Fitting a nanobody to a Chloroflexota thioesterase domain

A glutamate sits on a strand of a thioesterase domain-containing protein from a Chloroflexota bacterium, and a stretch of our starting nanobody's CDR2 loop hydrogen-bonds to it through the backbone. The structures here are models, and every verdict on binding is a prediction drawn from them, with nothing measured.

Target: MVKENIDSKLLDLIAPESIAYWSLLGIEVESAVQDDIKLGLSMRPELGTRLPEIIHGGAIGSLIDAAAGAMTSTLRQEDDETWVGQATIDMNITFLGPAKGHIIAKPTLLRQSRAFSFVQVDVSNEDNKLVAVGRVTYSIIRAR

Starting nanobody, 112 residues: EVQLVESGGGLVQAGGSLRLSCVASGIILGLHTMAWYRQPPGNERDWVATIGRRHINYADSVKGRFTVSRDNAKNTLYLQMNSLEPEDTATYYCWDARNQIWGQGTLVTVSS

A model of the two together, with the target as the first chain:
Amino acid sequence: MVKENIDSKLLDLIAPESIAYWSLLGIEVESAVQDDIKLGLSMRPELGTRLPEIIHGGAIGSLIDAAAGAMTSTLRQEDDETWVGQATIDMNITFLGPAKGHIIAKPTLLRQSRAFSFVQVDVSNEDNKLVAVGRVTYSIIRAR
Amino acid sequence: EVQLVESGGGLVQAGGSLRLSCVASGIILGLHTMAWYRQPPGNERDWVATIGRRHINYADSVKGRFTVSRDNAKNTLYLQMNSLEPEDTATYYCWDARNQIWGQGTLVTVSS
């Protein structure tokens, strides 16, 4: 039997059930294991452009932010009592092609400092072809 | 090793129904986002439906006619296809989003 790796500690850090906006968009956690975080989003009419089969760039942007936030959340060490929150600072998105059906966002940590997390997010279709790339900076909010 | 095996395809008259099955091994299917895609003859593969842990979504072209479901005890994904039209003629594929793995496909032919 193949290991069914969703790491429960990572999933708790991502906290998908507590994020109402993800439920509104239909964002799913596809994978949450060490070095393999994936979020997914399926097309539906509410996410469409004027071309109804194509996922709106705003929805793709929301998926990118969600994926970068999920990656950032997993960086918190259990004993780090100073880490109280996180917030998006900046997103840069390049749309490379139309997105249809089901898309997958995979965040990669570029660098972490005490105050920031720098994440690249690759968004691909079912054939692993890139449809968008994002660079996202998160602030790590700390208590004094 | 993850494997997905589709079955249930065949020849059906327009207006008819078919149920496709996708049996999974090497995964617990109920824990994965799974999807159905189809490839009409000579065309690109098109998305049909997705079933995740929390959400089910359908392409506009099949909404109301097709239903995706699963039986976790049998580790099987289903696609119930009703009111079939000749435009539904395609090879239908099961897809696992987590591993990004395809089955071999099952052919559905809808005659007019």

That glutamate is the target's E28. Nearby, CDR1 meets target E4 and E30, CDR3 reaches K38, H102 and I104, and the framework rests against the loop carrying E126 and D127. Numbering runs sequentially along each chain, without an antibody scheme. Every substitution is in the nanobody, and each mutant is built on the incumbent, the best design so far.

1. Problem: True or false: T33->S in CDR1 with R98->P in CDR3 would outperform the starting design. Solution: True, by a wide predicted margin, and both carry forward. S33 keeps threonine's hydrogen bond to target E30 without its packing. P98 gives up arginine's salt bridge to target E4 and contacts with I6 and S31, but lies against E30 and retains the backbone hydrogen bond to K38. Proline may stiffen the loop usefully, though neither substitution is tested alone.

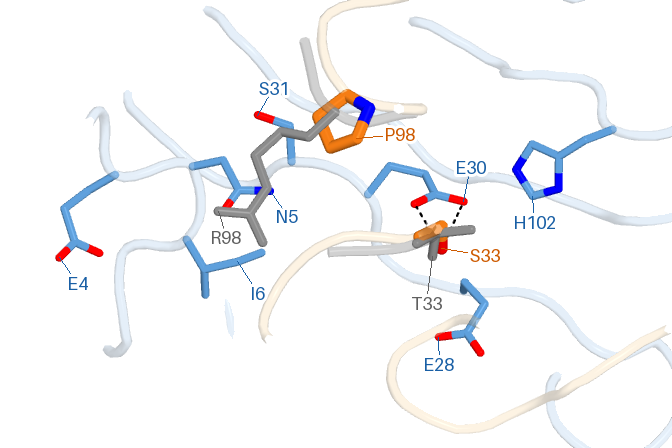
R98->P and T33->S near target E4, E28 and E30, with old side chains gray, new ones orange and target residues blue. Each close-up shows one of several predicted models, with close polar atoms joined by dashes; a bond that most other predictions lack is treated as absent in the text.

2. Problem: By your best estimate, does A97->T in CDR3 strengthen, weaken or preserve binding? Solution: Weakens, by this estimate. Alanine only grazes target E30, H102 and I104, whereas threonine presses on E30 and I104. Meanwhile the nanobody's T50 and W95 lose their packing on target H102, and W95 loses its hydrogen bond to the E126 backbone. The branched side chain may nudge its neighbors out of place.

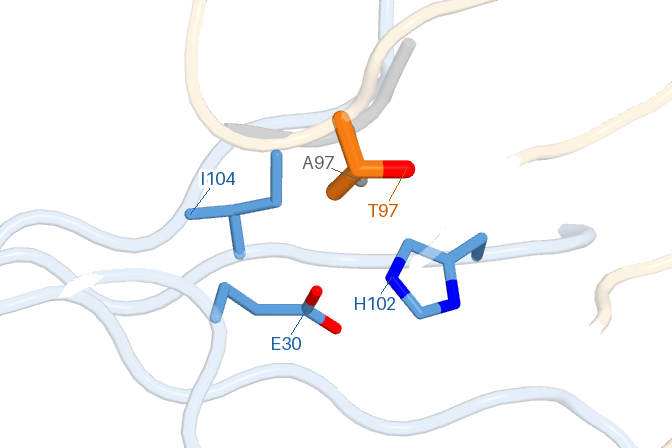
A97->T beside target E30, H102 and I104.

3. Problem: Does H55->Y in CDR2 undermine what the incumbent does well? Solution: Yes, it is predicted to undermine it. Tyrosine keeps histidine's contacts with target S23, G26 and E28 and adds a hydrogen bond to S23, but framework W47 comes away from target S42. The longer side chain may shift how the nanobody sits, costing more than the new bond earns.

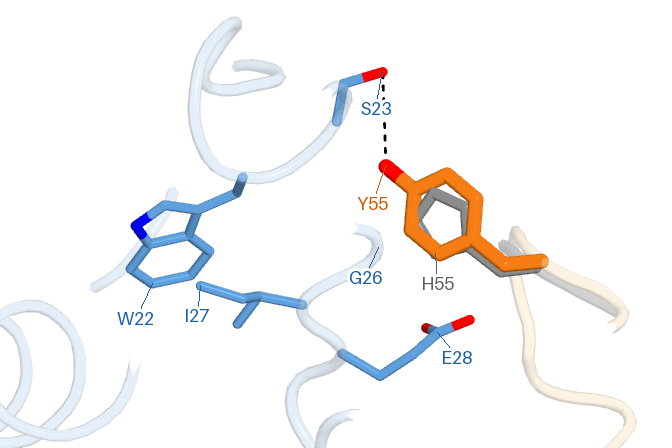
H55->Y with target S23, G26 and E28.

4. Problem: Is G26->D in CDR1 with R53->W in CDR2 predicted to strengthen or weaken binding? Solution: To weaken it sharply. Glycine's backbone hydrogen bond to target K3 disappears, and aspartate merely brushes the target's N-terminus. W53 keeps the backbone bond to target E28 and reaches L11, while the framework loses contacts with target S42 and D127. Either substitution could be responsible.

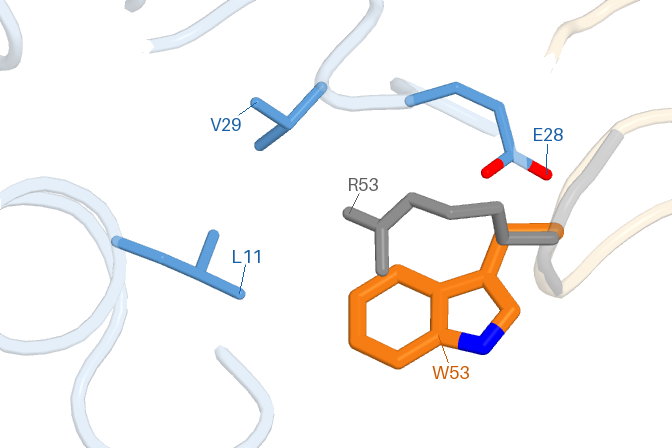
R53->W near target L11, E28 and V29.

5. Problem: What's the likely effect of G52->W in CDR2? Solution: Likely a large loss in binding. Glycine scarcely touches target E28, and with tryptophan the model finds no convincing way to dock. Position 52 adjoins the backbone stretch that grips E28, so a bulky ring probably blocks that close approach.

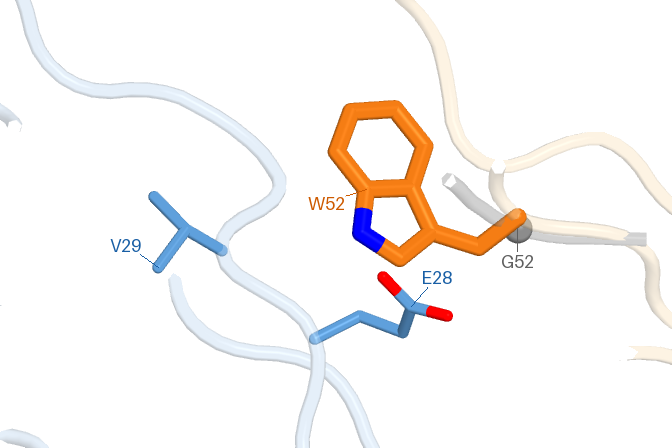
G52->W laid onto the earlier design's pose, beside target E28 and V29.

6. Problem: True or false: relative to the incumbent, W95->G in CDR3 would favor binding. Solution: False; it is predicted to disfavor binding heavily. Tryptophan lies across target H102, I104 and E126 and hydrogen-bonds to the E126 backbone. Glycine offers no side chain, and no reliable complex emerges. That broad ring looks like an anchor.

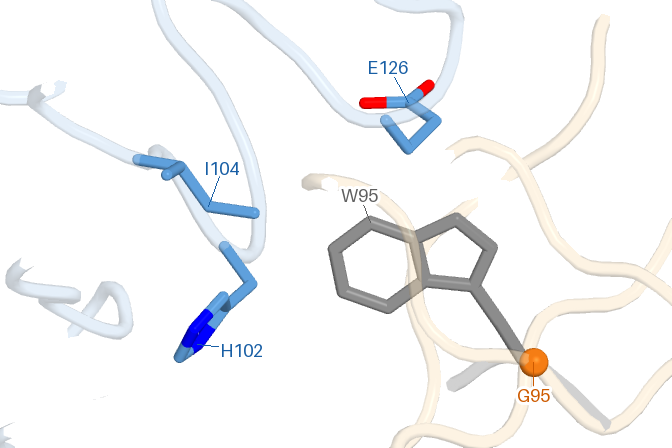
W95->G laid onto the earlier design's pose, with target H102, I104 and E126.

7. Problem: True or false: S33->T in CDR1 with R54->V in CDR2 would outperform the incumbent. Solution: False, the two are predicted to roughly tie, so the incumbent stays. Threonine keeps the hydrogen bond to target E30 and regains packing there. Valine keeps the backbone bond to target E28 and adds side-chain contact. Both seem tolerated, hinting that proline mattered more in the first mutant, although offsetting effects are possible.

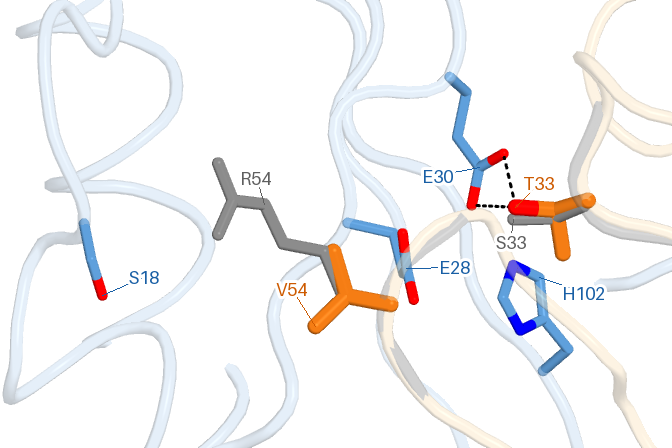
S33->T and R54->V near target E28, E30 and H102.

8. Problem: What is your estimate for L31->Q in CDR1 with P98->E in CDR3: stronger, weaker or preserved binding? Solution: Much weaker, by this estimate, with no trustworthy docked arrangement. L31 only skims target E4 and N5, while P98 rests on E30. A glutamate there could be repelled by E30 and loosen the loop, but the glutamine may share the blame.

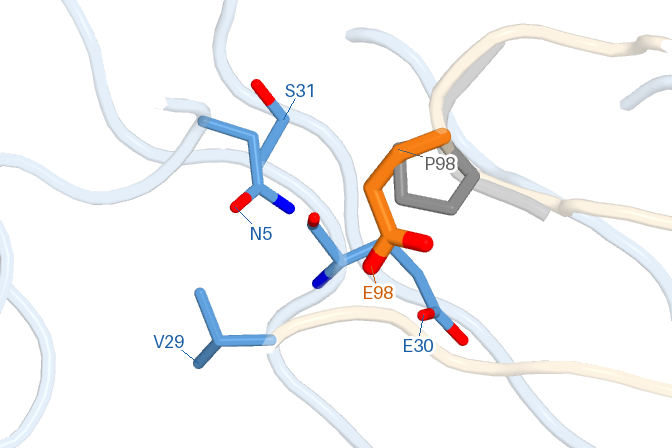
P98->E laid onto the earlier design's pose, near target N5, E30 and S31.

9. Problem: Does R54->F in CDR2 undermine the incumbent's strengths? Solution: No, it is predicted to build on them, and F54 joins the incumbent. Phenylalanine keeps arginine's backbone hydrogen bond to target E28 and also lies against that residue. The added packing may help, despite hydrogen bonds lost elsewhere to target S124 and D127, though valine makes similar contact without a gain in its paired test.

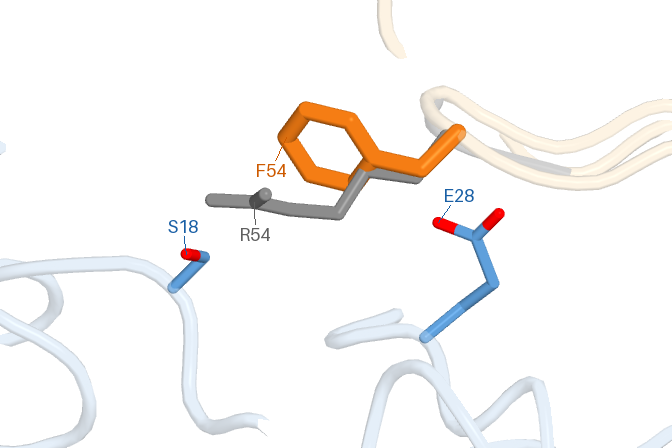
R54->F beside target S18 and E28.

10. Problem: Is Q100->F in CDR3 predicted to strengthen or weaken binding? Solution: To strengthen it, so F100 is kept. Glutamine rests only on target I104, while phenylalanine spreads across K38, I104, S124 and N128. An aromatic ring plausibly suits this patch because it can cover both the isoleucine and the greasy stem of the lysine.

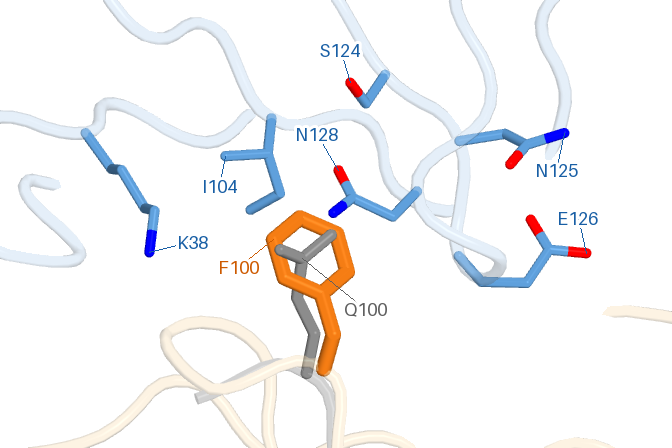
Q100->F among target K38, I104, S124 and N128.

11. Problem: What's the likely effect of F54->N in CDR2 with F100->Q in CDR3? Solution: Likely a loss in binding. Asparagine retains the contacts with target E28 and adds a hydrogen bond. Glutamine touches target I104 and N128 and bonds to the N125 backbone, but leaves K38 and S124. Undoing the previous gain could explain the drop, so asparagine's own effect remains unclear.

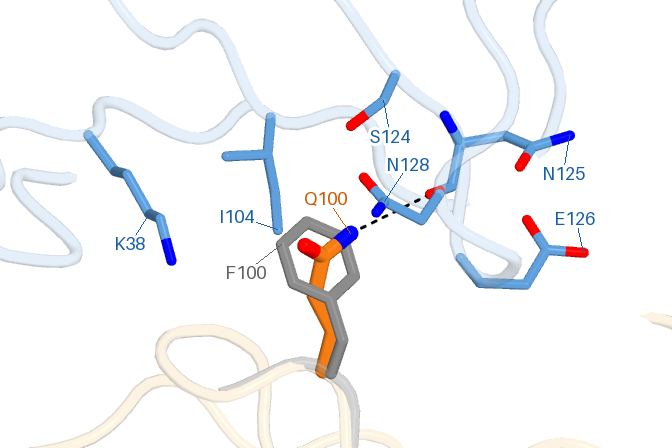
F100->Q with target K38, I104, N125 and N128.

12. Problem: True or false: F54->L in CDR2 would favor binding over the incumbent. Solution: False; predicted binding is essentially unaffected, and F54 stays. Leucine reproduces both the backbone hydrogen bond and the packing on target E28, so a ring seems unnecessary here. The nanobody's G26 and N99 lose contact with target K3 at little apparent cost.

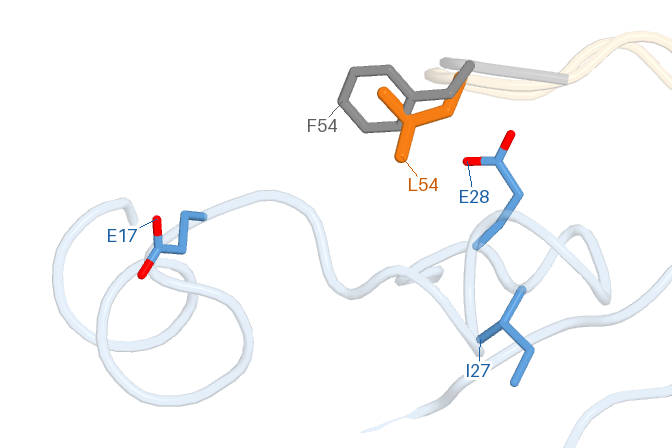
F54->L near target E17, I27 and E28.

13. Problem: True or false: L31->F in CDR1 with G52->L in CDR2 would outperform the incumbent. Solution: False, it is predicted to underperform badly. F31 finds no lasting contact, where leucine at least grazed target E4. L52 pushes against target E28 and H102. CDR2 gains contacts with target S42 and E28, but bonds to K3 vanish and P98 leaves E30. Crowding at 52 would fit the tryptophan result, although F31 may contribute.

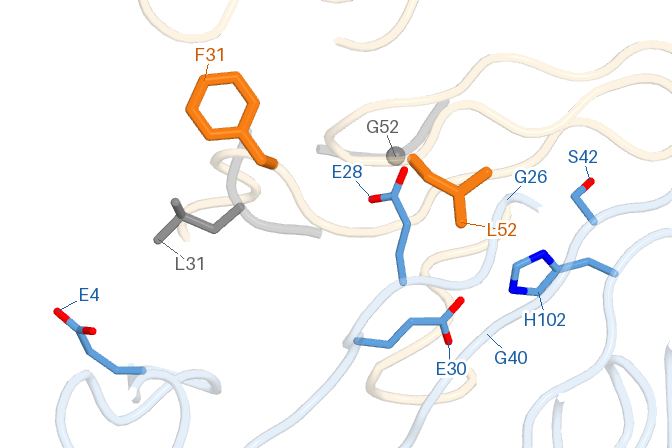
G52->L and L31->F with target E4, E28 and H102.

14. Problem: Would you estimate that F54->R in CDR2 strengthens, weakens or preserves binding? Solution: Preserves it, by this estimate, and the incumbent stands. Arginine loses the packing on target E28 but holds the backbone hydrogen bond. The contacts don't explain why phenylalanine's earlier advantage fades now that F100 is present. The backbone bond, shared by every residue tried at 54, may matter more than the side chain.

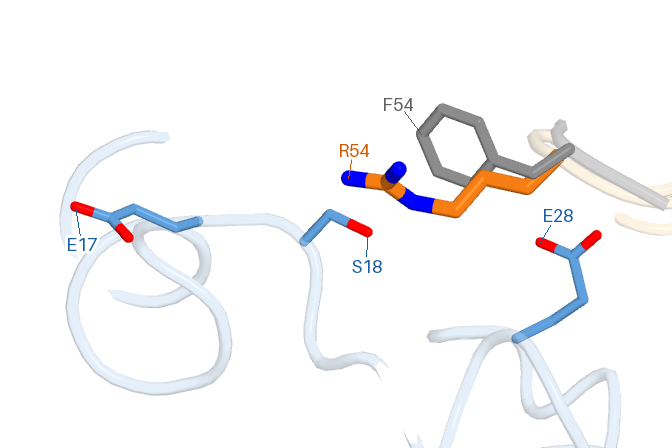
F54->R near target E17, S18 and E28.

15. Problem: Does H55->Q in CDR2 with P98->E in CDR3 undermine the incumbent? Solution: Yes, severely, by this prediction, and the model settles on no dependable complex. The pair removes histidine's ring from target G26 and E28 and proline's from E30. Both mutants carrying E98 fare this way, which casts suspicion on it without isolating it.

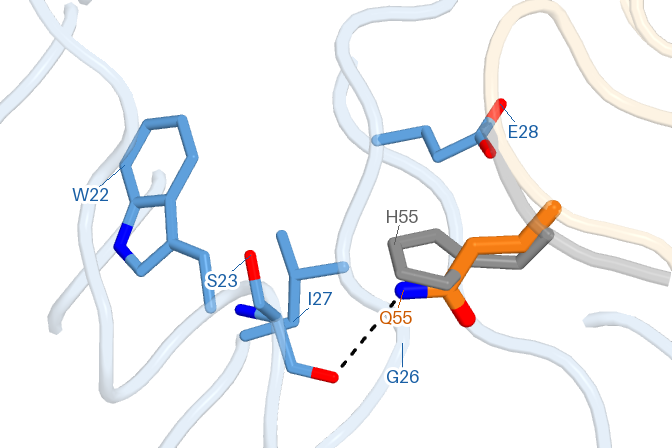
H55->Q beside target S23, G26 and E28.

16. Problem: Is S33->A in CDR1 predicted to strengthen or weaken binding? Solution: To weaken it greatly. Removing the hydroxyl erases the hydrogen bond to target E30, and alanine touches E28 instead. Framework W47 also slips off target M43. Since serine and threonine both supply that bond, the hydroxyl is probably what this position needs.

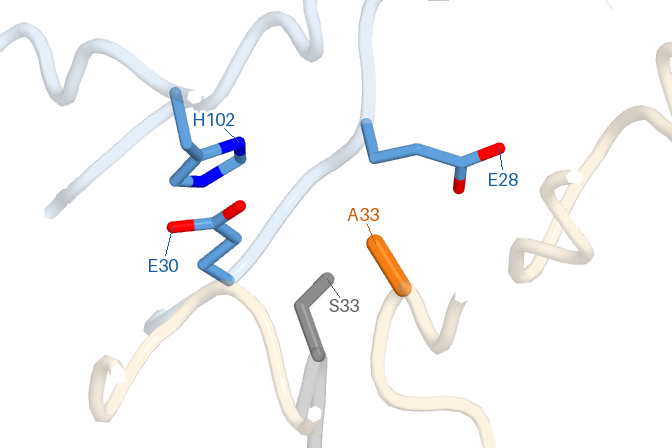
S33->A with target E28, E30 and H102.

The best design overall is mutant 10, carrying T33->S, R54->F, R98->P and Q100->F. It is predicted to bind far better than the start, with a confidently modeled interface.

Final nanobody: EVQLVESGGGLVQAGGSLRLSCVASGIILGLHSMAWYRQPPGNERDWVATIGRFHINYADSVKGRFTVSRDNAKNTLYLQMNSLEPEDTATYYCWDAPNFIWGQGTLVTVSS

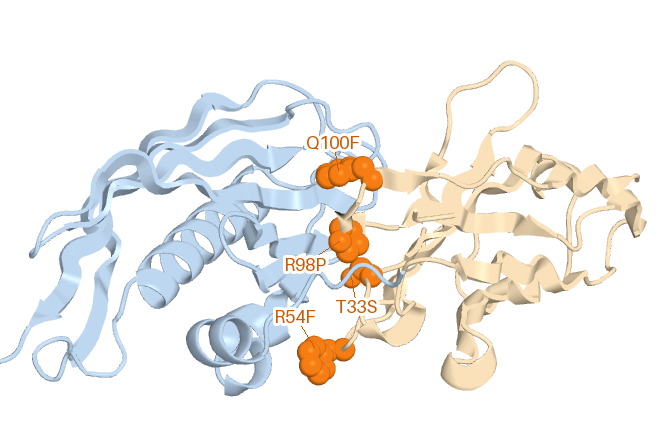
The whole final complex, with the target pale blue, the nanobody pale orange and side chains that differ from the start as orange spheres.

So what does this target want? The predictions favor a hydroxyl at nanobody position 33 for target E30, tryptophan at 95 over H102 and E126, and phenylalanine at 100 across the patch around K38 and I104. Proline at 98 is favored too, though it is only ever tested alongside other substitutions.

In CDR2, the models favor backbone hydrogen bonds from positions 53 to 55 to target E28, with glycine at 52 leaving room and histidine preferred over tyrosine at 55. Position 54 is permissive, accepting phenylalanine, leucine or arginine in the final design. Framework contacts with target M43, E126 and D127 complete the interface.

The predictions argue against bulk at 52, threonine in place of alanine at 97, stripping the ring from 95 or the hydroxyl from 33, and probably an acidic side chain at 98. An extra contact is no guarantee of better predicted binding, especially when others are lost to make it.